Biochemist: The target is a DUF6894 family protein from an unclassified Methylobacterium.

Target sequence: MRYFFDVHAGSLSDWDDVGIFVKDLDDAVSHATYMLAVVLGDIDRLGGDRHAVIMIRDSSGIPIATVKGHGREEPRVIFSLRR

Starting nanobody: QVQLQESGGGLVQAGGSLRLSCAASGSILSGLSVGWYRQAPGKQRELVAHSTPLGIRLYADSVKGRFTISRDNAKNTVYLQMNSLKPEDTAVYYCNAFRVDGDPDDIDYWGQGTQVTVSS

Backbone model:
């Protein structure tokens, strides 16, 4: 399935208009978690607060999950109630 | 030692487009974080576009939807495509690269800058 991965990190952001094909939502969350780690590393070096959010949208562009990063803590995954 | 050289600046009318290039020599940009900064006269330098080593792109709100950062690893070059240019985009644009790993001896690499002037 194709999912889209929007990024928010302080005043910086990107809207994913390409997406990637992964097996399922669990794989999409794993991918977003990896993206989050890379983004947090760069944000830290750029002198920003170590906060970032990856929003996962389904093939129709509907947000279905959010992966949040804060400092060095484990990422927090929040699922939408709508499918 | 990495050297960065920007090119592609110039004078353009409002609403126009430019593509800036940042060619690297002395080392490979693959695996580095890269970005574009700009500085207008009398203002602080600001980050406008950034790309992580994974290719995750980030943009300042003032340029999002109009500017696109990209890489061509075969040419060891980073680009900034600038569309729908406005007079307030007038600045010297600088290319920047760094490694994240935090080695105390690591330094940021900067180009000399290229002037972009957008006439009203």
């Amino acid at each position: 399935m194709r999912y889209f991965f929007d990024v928010h990190a302080g005043s910086l952001s990107d809207w994913d208009d390409v997406g990637i094909f992964v097996k399922d939502l669990d794989d999409a969350v794993s991918h977003a978690t990896y993206m989050l780690a890379v983004v947090l590393g760069d944000i830290d070096r750029l002198g920003g607060d170590r906060h970032a959010v990856i929003m996962i949208r389904d093939s129709s562009g509907i947000p279905i999950a959010t992966v949040k990063g804060h400092g060095r803590e484990e990422p927090r995954v929040i699922f939408s109630l709508r499918r | 030692q990495v050297q960065l050289q920007e090119s592609g600046g110039g004078l353009v009318q409002a609403g126009g487009s430019l593509r800036l290039s940042c060619a690297a020599s002395g080392s490979i940009l693959s695996g580095l974080s890269v970005g574009w900064y700009r500085q207008a006269p009398g203002k602080q330098r600001e980050l406008v576009a950034h790309s992580t080593p994974l290719g995750i792109r980030l943009y300042a709100d003032s340029v999002k939807g109009r500017f696109t950062i990209s890489r061509d690893n075969a040419k060891n070059t980073v680009y900034l495509q600038m569309n729908s240019l406005k007079p307030e985009d007038t600045a010297v644009y600088y290319c920047n690269a760094f490694r994240v790993d935090g080695d105390p001896d690591d330094i940021d690499y900067w180009g000399q800058g290229t002037q972009v002037t957008v006439s009203s």

Structural biologist: All the structures and binding outcomes here are computer predictions rather than measurements.

Biochemist: Numbering each chain sequentially, what does D103P in the binder's CDR3 do?

Structural biologist: It is predicted to be helpful, and this variant becomes the running best. Neither aspartate nor proline keeps a contact with the target, so contacts don't explain the gain. Proline may restrict the loop's motion, or removing a negative charge may matter.

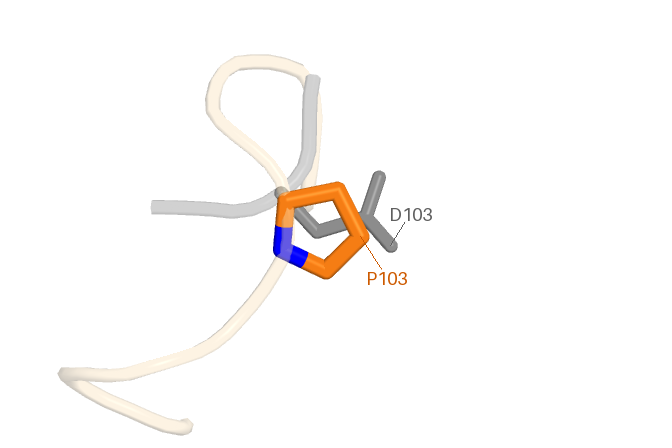
D103P, with the old side chain gray and the new one orange; target residues, blue in close-ups, are too distant to appear here. Only one of the repeated predictions is pictured each time, with dashes for its possible hydrogen bonds; the text counts only contacts that most of the models share.

Biochemist: What about S33H/I56V/F98Y?

Structural biologist: Predicted affinity is far lower. In the running best, S33 hydrogen-bonds to target D42, I56 rests against target M35, V38 and V39, and F98 lies against target R45 and L46. All three replacements therefore alter the surface facing the target's helix. The variant cannot be placed reliably on the target, and no single replacement can be blamed.

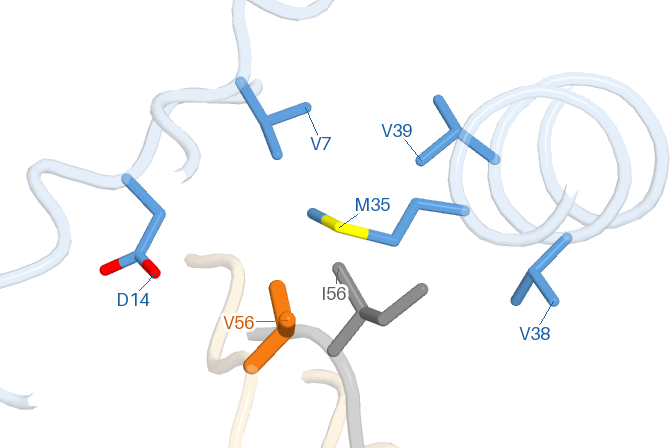
I56V with target V7, D14, M35, V38 and V39.

Biochemist: How does L54V/D106E fare?

Structural biologist: It brings a predicted gain, and both replacements carry forward. In CDR2, leucine 54 touches target Y34 and V38, while the smaller valine touches only V38. In CDR3, glutamate 106 keeps the aspartate's backbone hydrogen bond to target R45. The contacts offer no clear reason for the gain, and either replacement could be responsible.

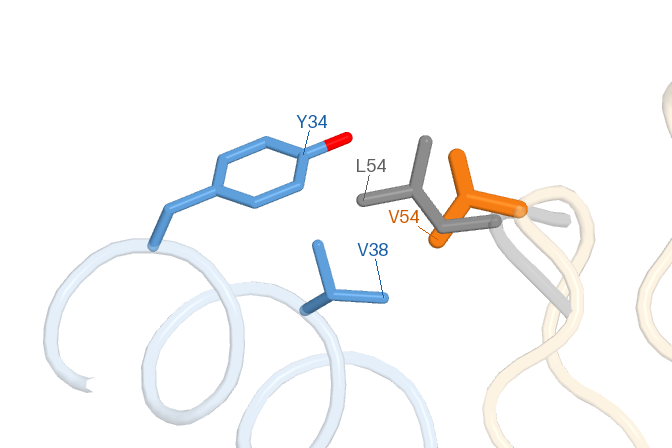
L54V beside target Y34 and V38.

Biochemist: And D101E/G102T, both in CDR3?

Structural biologist: The pair is predicted to be harmless but no improvement, so the running best stays. Neither position engages the target consistently, before or after. Binder V54 picks up a contact with target Y34, without evident benefit.

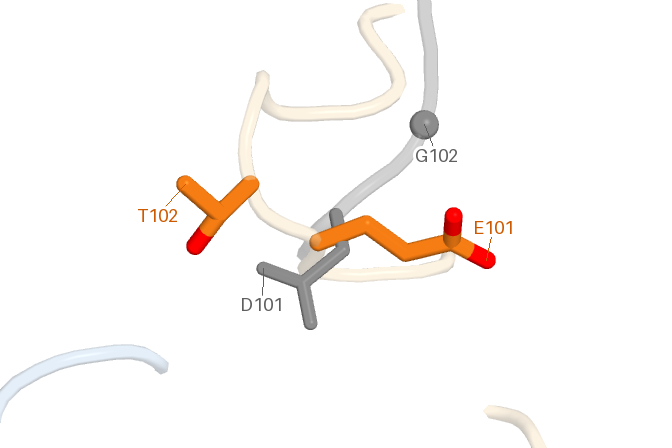
D101E/G102T, with no target residue near enough to draw.

Biochemist: What happens with I56V/R57D/F98D?

Structural biologist: It is predicted to destabilize the complex severely, leaving no trustworthy binding arrangement. Valine shortens the side chain that meets target M35, V38 and V39. Binder R57 only grazes target D14, but aspartate there could repel it. F98D puts a charge where a ring lay against target D42, R45 and L46. Any of these could contribute.

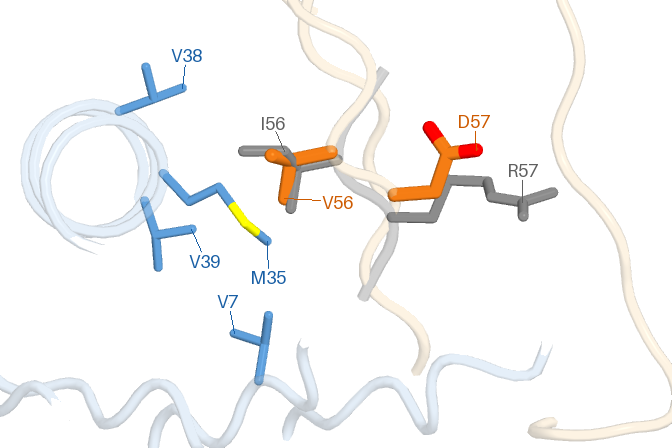
I56V/R57D with target V7, M35, V38 and V39.

Biochemist: What comes of V100P/G102T?

Structural biologist: Predicted affinity is about the same, and the variant is not kept. Valine 100 sits against target G41 and D42, whereas proline just brushes D42. Threonine 102 gains hydrogen bonds to target R45, and its loop neighbours find contacts with target G41, D44 and R45. Meanwhile binder T52, Y59 and F98 lose their packing against target D42, D14 and L46, respectively. The gains and losses may cancel.

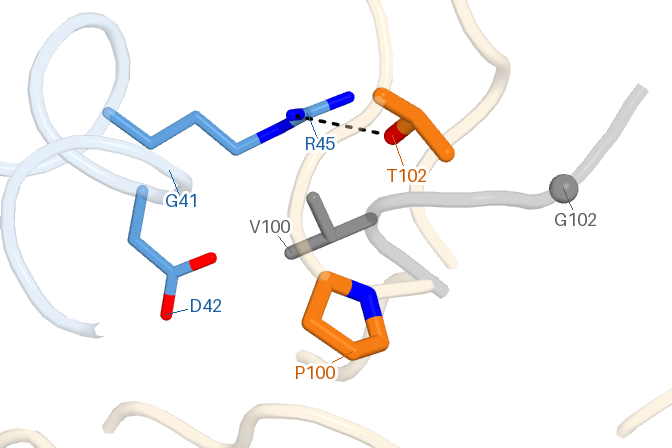
V100P/G102T near target G41, D42 and R45.

Biochemist: How about R57S/D108G?

Structural biologist: That is a large predicted loss. Position 57 hardly reaches target D14 with either side chain, but glycine 108 abolishes a salt bridge to target R45. Binder E106 forms its own bridge to that arginine, while framework L47 loses contact with target L46. The missing aspartate is the likelier cause, although it is not changed alone.

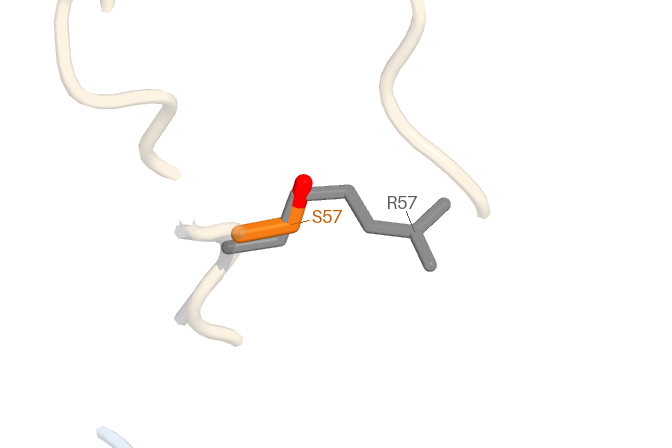
R57S, with no target residue within drawing range.

Biochemist: What does Y59N do by itself?

Structural biologist: It is expected to hurt. Asparagine preserves this CDR2 position's backbone-to-backbone hydrogen bond with S13 on the target's strand, but loses the tyrosine's packing against target D14. A new backbone bond between binder D61 and target S11 does not make up the difference. The ring seems to add something that backbone pairing alone cannot.

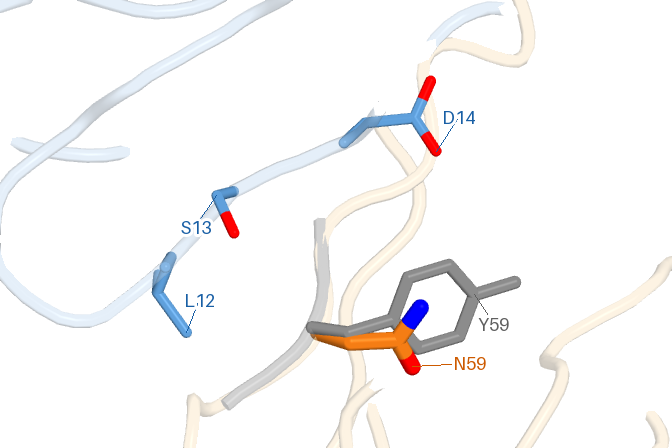
Y59N alongside target L12, S13 and D14.

Biochemist: And V100K/I107L/D108E in CDR3?

Structural biologist: Predicted affinity is lower. Lysine 100 only skims target G41, where valine fitted against both G41 and D42. Position 107 stays at the fringe of target R45. Glutamate 108 loses the salt bridge to that arginine despite keeping the charge, which suggests that side-chain length matters, though the other replacements may also shift the loop.

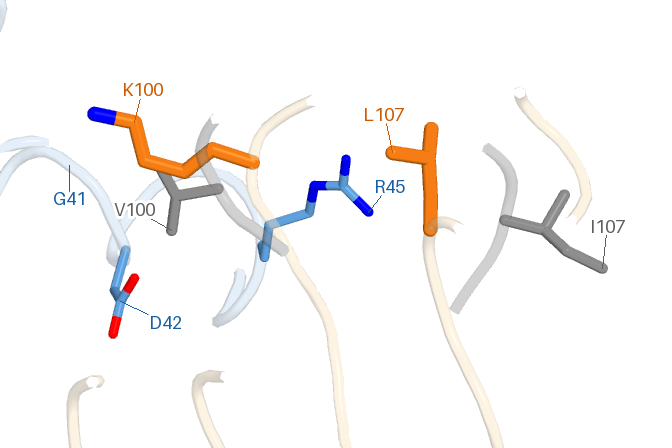
V100K/I107L with target G41, D42 and R45.

Biochemist: What is the result for L58W/R99D?

Structural biologist: It is predicted to be very harmful, and the modelled placement is too uncertain to read new contacts. Binder L58 nestles against target V7, L12 and S13, where tryptophan may be too bulky. R99 bonds to target R45 through its backbone, which aspartate could also do in principle, but the charge reversal may have its own cost.

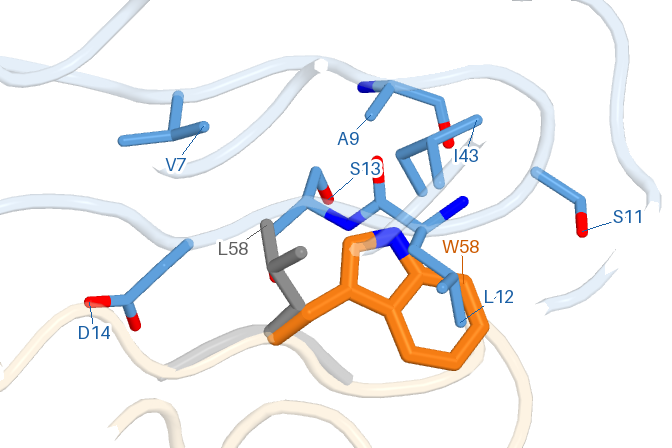
L58W, laid onto the earlier design's pose, among target residues including V7, L12, S13 and I43.

Biochemist: Where does S33H/T52S/I107D land?

Structural biologist: Far below the running best in predicted affinity. Histidine 33 retains the hydrogen bond to target D42. Serine 52, lacking threonine's methyl group, scarcely reaches target V38 and D42, and aspartate 107 gives up a faint contact with target R45. Binder V100 also comes away from target G41 and D42, although binder D61 gains contacts with target S11. A looser fit along the helix is a plausible explanation.

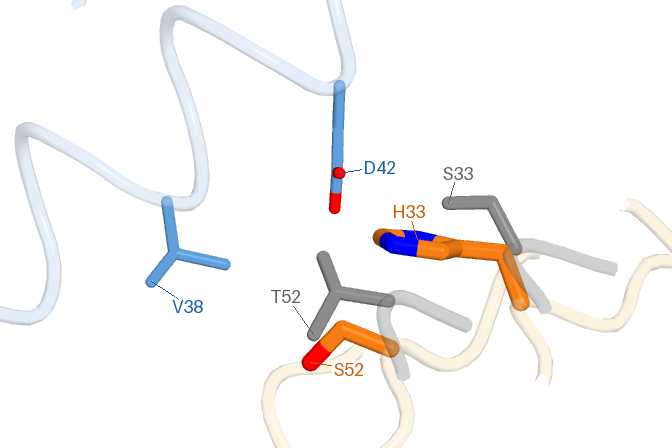
S33H/T52S facing target V38 and D42.

Biochemist: What about H50R alone, in CDR2?

Structural biologist: It is predicted to destabilize the complex greatly. Histidine hydrogen-bonds to target D42 and lies against both D42 and L46. Arginine makes a salt bridge to that aspartate and still touches the leucine, but binder L47, T52 and Y59 lose their packing against target L46, D42 and D14, respectively. Accommodating the longer side chain probably costs more than the charge pair returns.

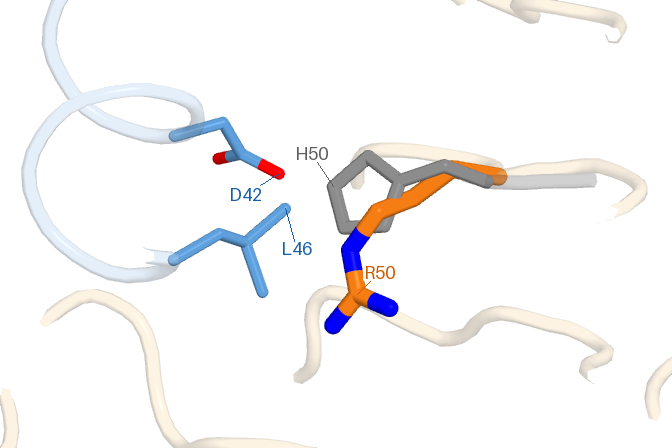
H50R next to target D42 and L46.

Biochemist: How does L58Y/E106L compare?

Structural biologist: It is expected to hurt badly, and no dependable bound structure emerges. Tyrosine puts another aromatic ring where leucine fits against target V7, L12 and S13. E106L removes a negative charge from a residue whose backbone bonds to target R45. Both crowding and lost attraction are possible.

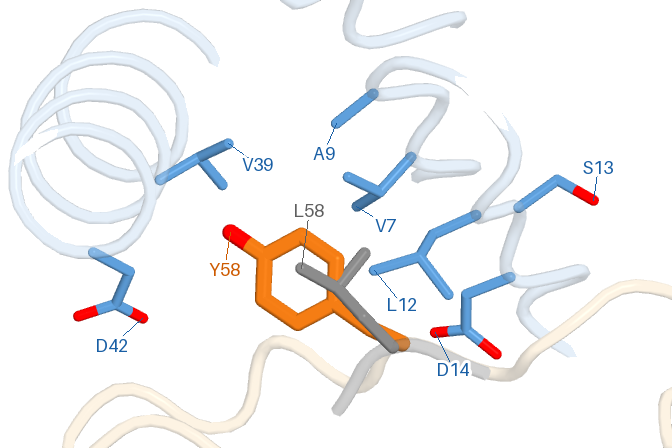
L58Y among target residues including V7, L12, S13 and V39.

Biochemist: And T52Y/L58H/Y59L, all in CDR2?

Structural biologist: The predicted loss is again large, with the binder's position unresolved. Tyrosine adds bulk where threonine meets target V38 and D42, histidine brings polarity toward target V7 and L12, and leucine replaces the ring beside target D14. Helix and strand contacts may both suffer, but the effects cannot be separated.

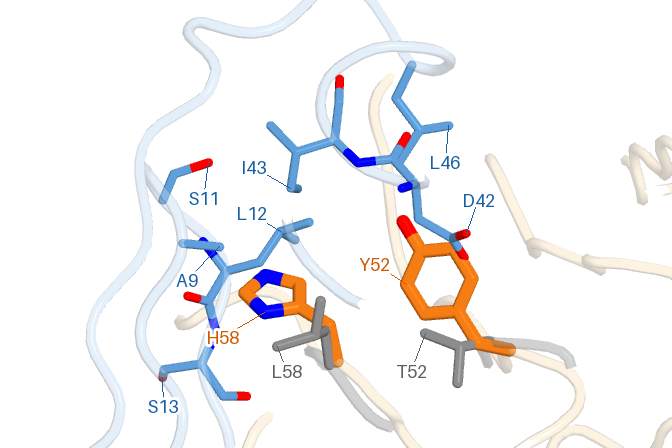
T52Y/L58H, superimposed on the earlier design's pose, with target residues including L12, S13, D42 and L46.

Biochemist: What does the single replacement R99N do?

Structural biologist: It leaves predicted affinity essentially unchanged, so the running best stands. Asparagine keeps the backbone hydrogen bond to target R45, suggesting that the long, charged side chain is dispensable. Neighbouring binder V100 loses its contact with target D42 at no apparent cost.

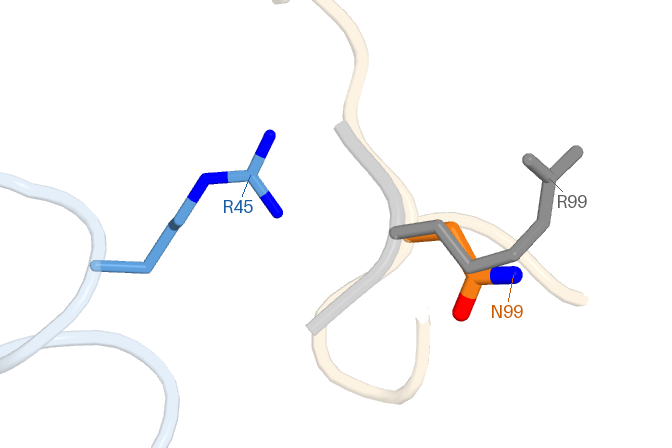
R99N beside target R45.

Biochemist: What if it comes as part of P53A/R99N/G102S?

Structural biologist: That combination is predicted to stabilize the complex, and all three replacements join the running best. Alanine 53 drops proline's marginal contact with target D42, and binder V100 also loses touch with that residue. N99 keeps the backbone bond to target R45, and serine 102 adds a hydrogen bond to the same arginine, where glycine had no lasting contact. Since R99N alone is neutral, P53A or G102S may be responsible. The new bond is only a candidate, because threonine 102 also reaches this arginine in V100P/G102T without a net gain.

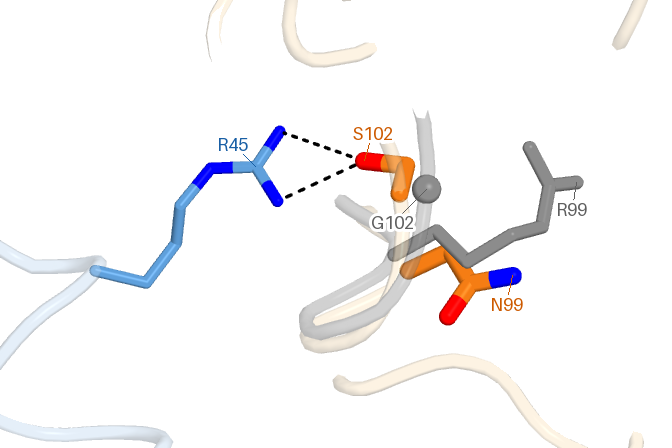
R99N/G102S with target R45.

Biochemist: How does T52F fare on that background?

Structural biologist: It is predicted to be strongly harmful. Phenylalanine keeps threonine's contacts with target V38 and D42 and adds V39. On the strand, target D14 now touches binder L58 instead of Y59. The ring may be too large to fit without shifting CDR2, so touching more of the helix need not mean fitting it better.

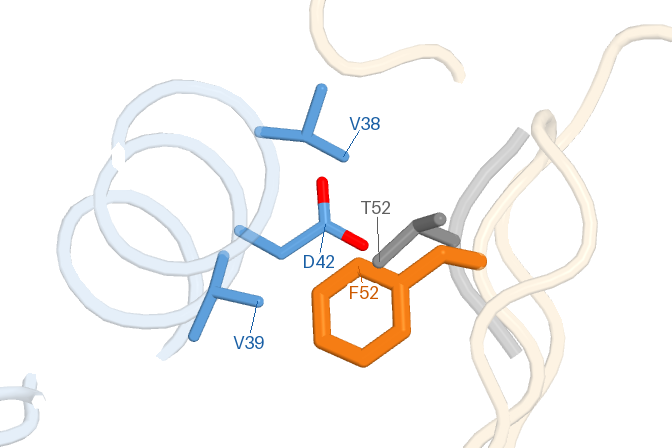
T52F against target V38, V39 and D42.

Biochemist: And S51N/Y59Q/F98K?

Structural biologist: Predicted affinity falls. Asparagine 51 loses a glancing contact with target D42. Glutamine 59 keeps the backbone bond to target S13 but loses the packing against D14, as asparagine does there. Lysine 98 still lies against target R45 and L46, though it brings a positive charge beside the arginine, whose hydrogen bond with binder S102 disappears. Added contacts from binder H50 to target D42 and binder D61 to target S11 do not compensate.

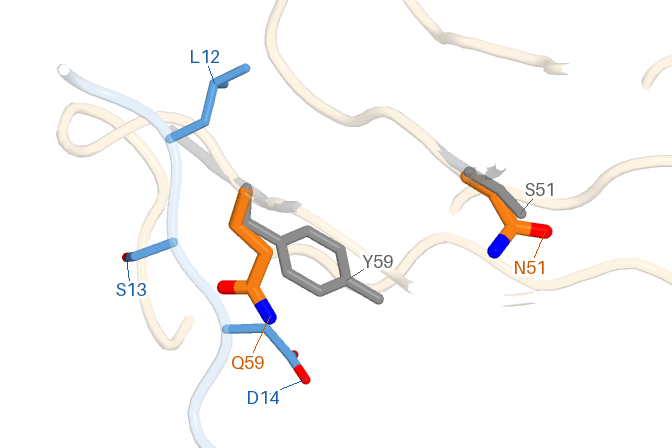
S51N/Y59Q with target L12, S13 and D14.

Biochemist: Which design is best overall?

Structural biologist: The one carrying P53A/L54V/R99N/G102S/D103P/D106E. Its predicted affinity is far higher than the starting nanobody's, and its interface is modelled with confidence.

Its sequence is: QVQLQESGGGLVQAGGSLRLSCAASGSILSGLSVGWYRQAPGKQRELVAHSTAVGIRLYADSVKGRFTISRDNAKNTVYLQMNSLKPEDTAVYYCNAFNVDSPPDEIDYWGQGTQVTVSS

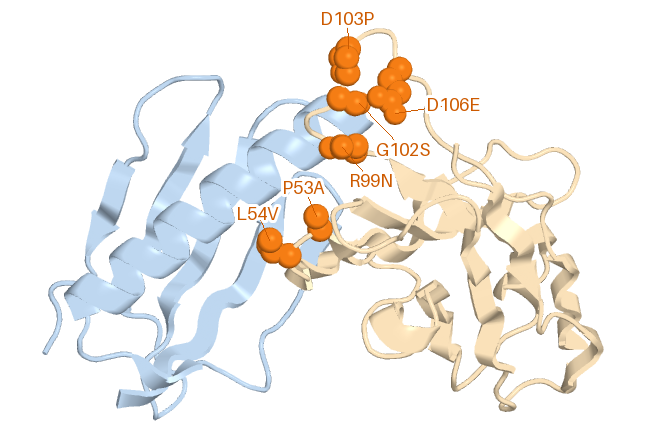
The whole final complex, with the target pale blue, the binder pale orange and side chains that differ from the start as orange spheres.

Biochemist: So what does this target want from a binder?

Structural biologist: Along the target's helix, the predictions favor a close fit from modestly sized side chains. Binder S33 and H50 offer hydrogen bonds to target D42, while T52, V54 and I56 cover the hydrophobic patch around target V38. Binder L47 and aromatic F98 cover target L46.

On the strand, they favor aliphatic L58 against target V7 and L12, and Y59 with its backbone paired to target S13 and its side chain available for packing. Framework K64 adds another hydrogen bond to that serine.

Around target R45, they favor several CDR3 partners: a salt bridge from D108, backbone bonds from positions 99 and 106, and possibly a small hydroxyl side chain at 102. Proline is favored at binder position 103, away from the contact surface.

The predictions argue most directly against arginine at binder position 50, phenylalanine at 52 and asparagine at 59. With less certainty, because these come in combined replacements, they also discourage rings at 58, a charge at 98 and giving up D108. They favor keeping the central fit and varying the loop positions around it.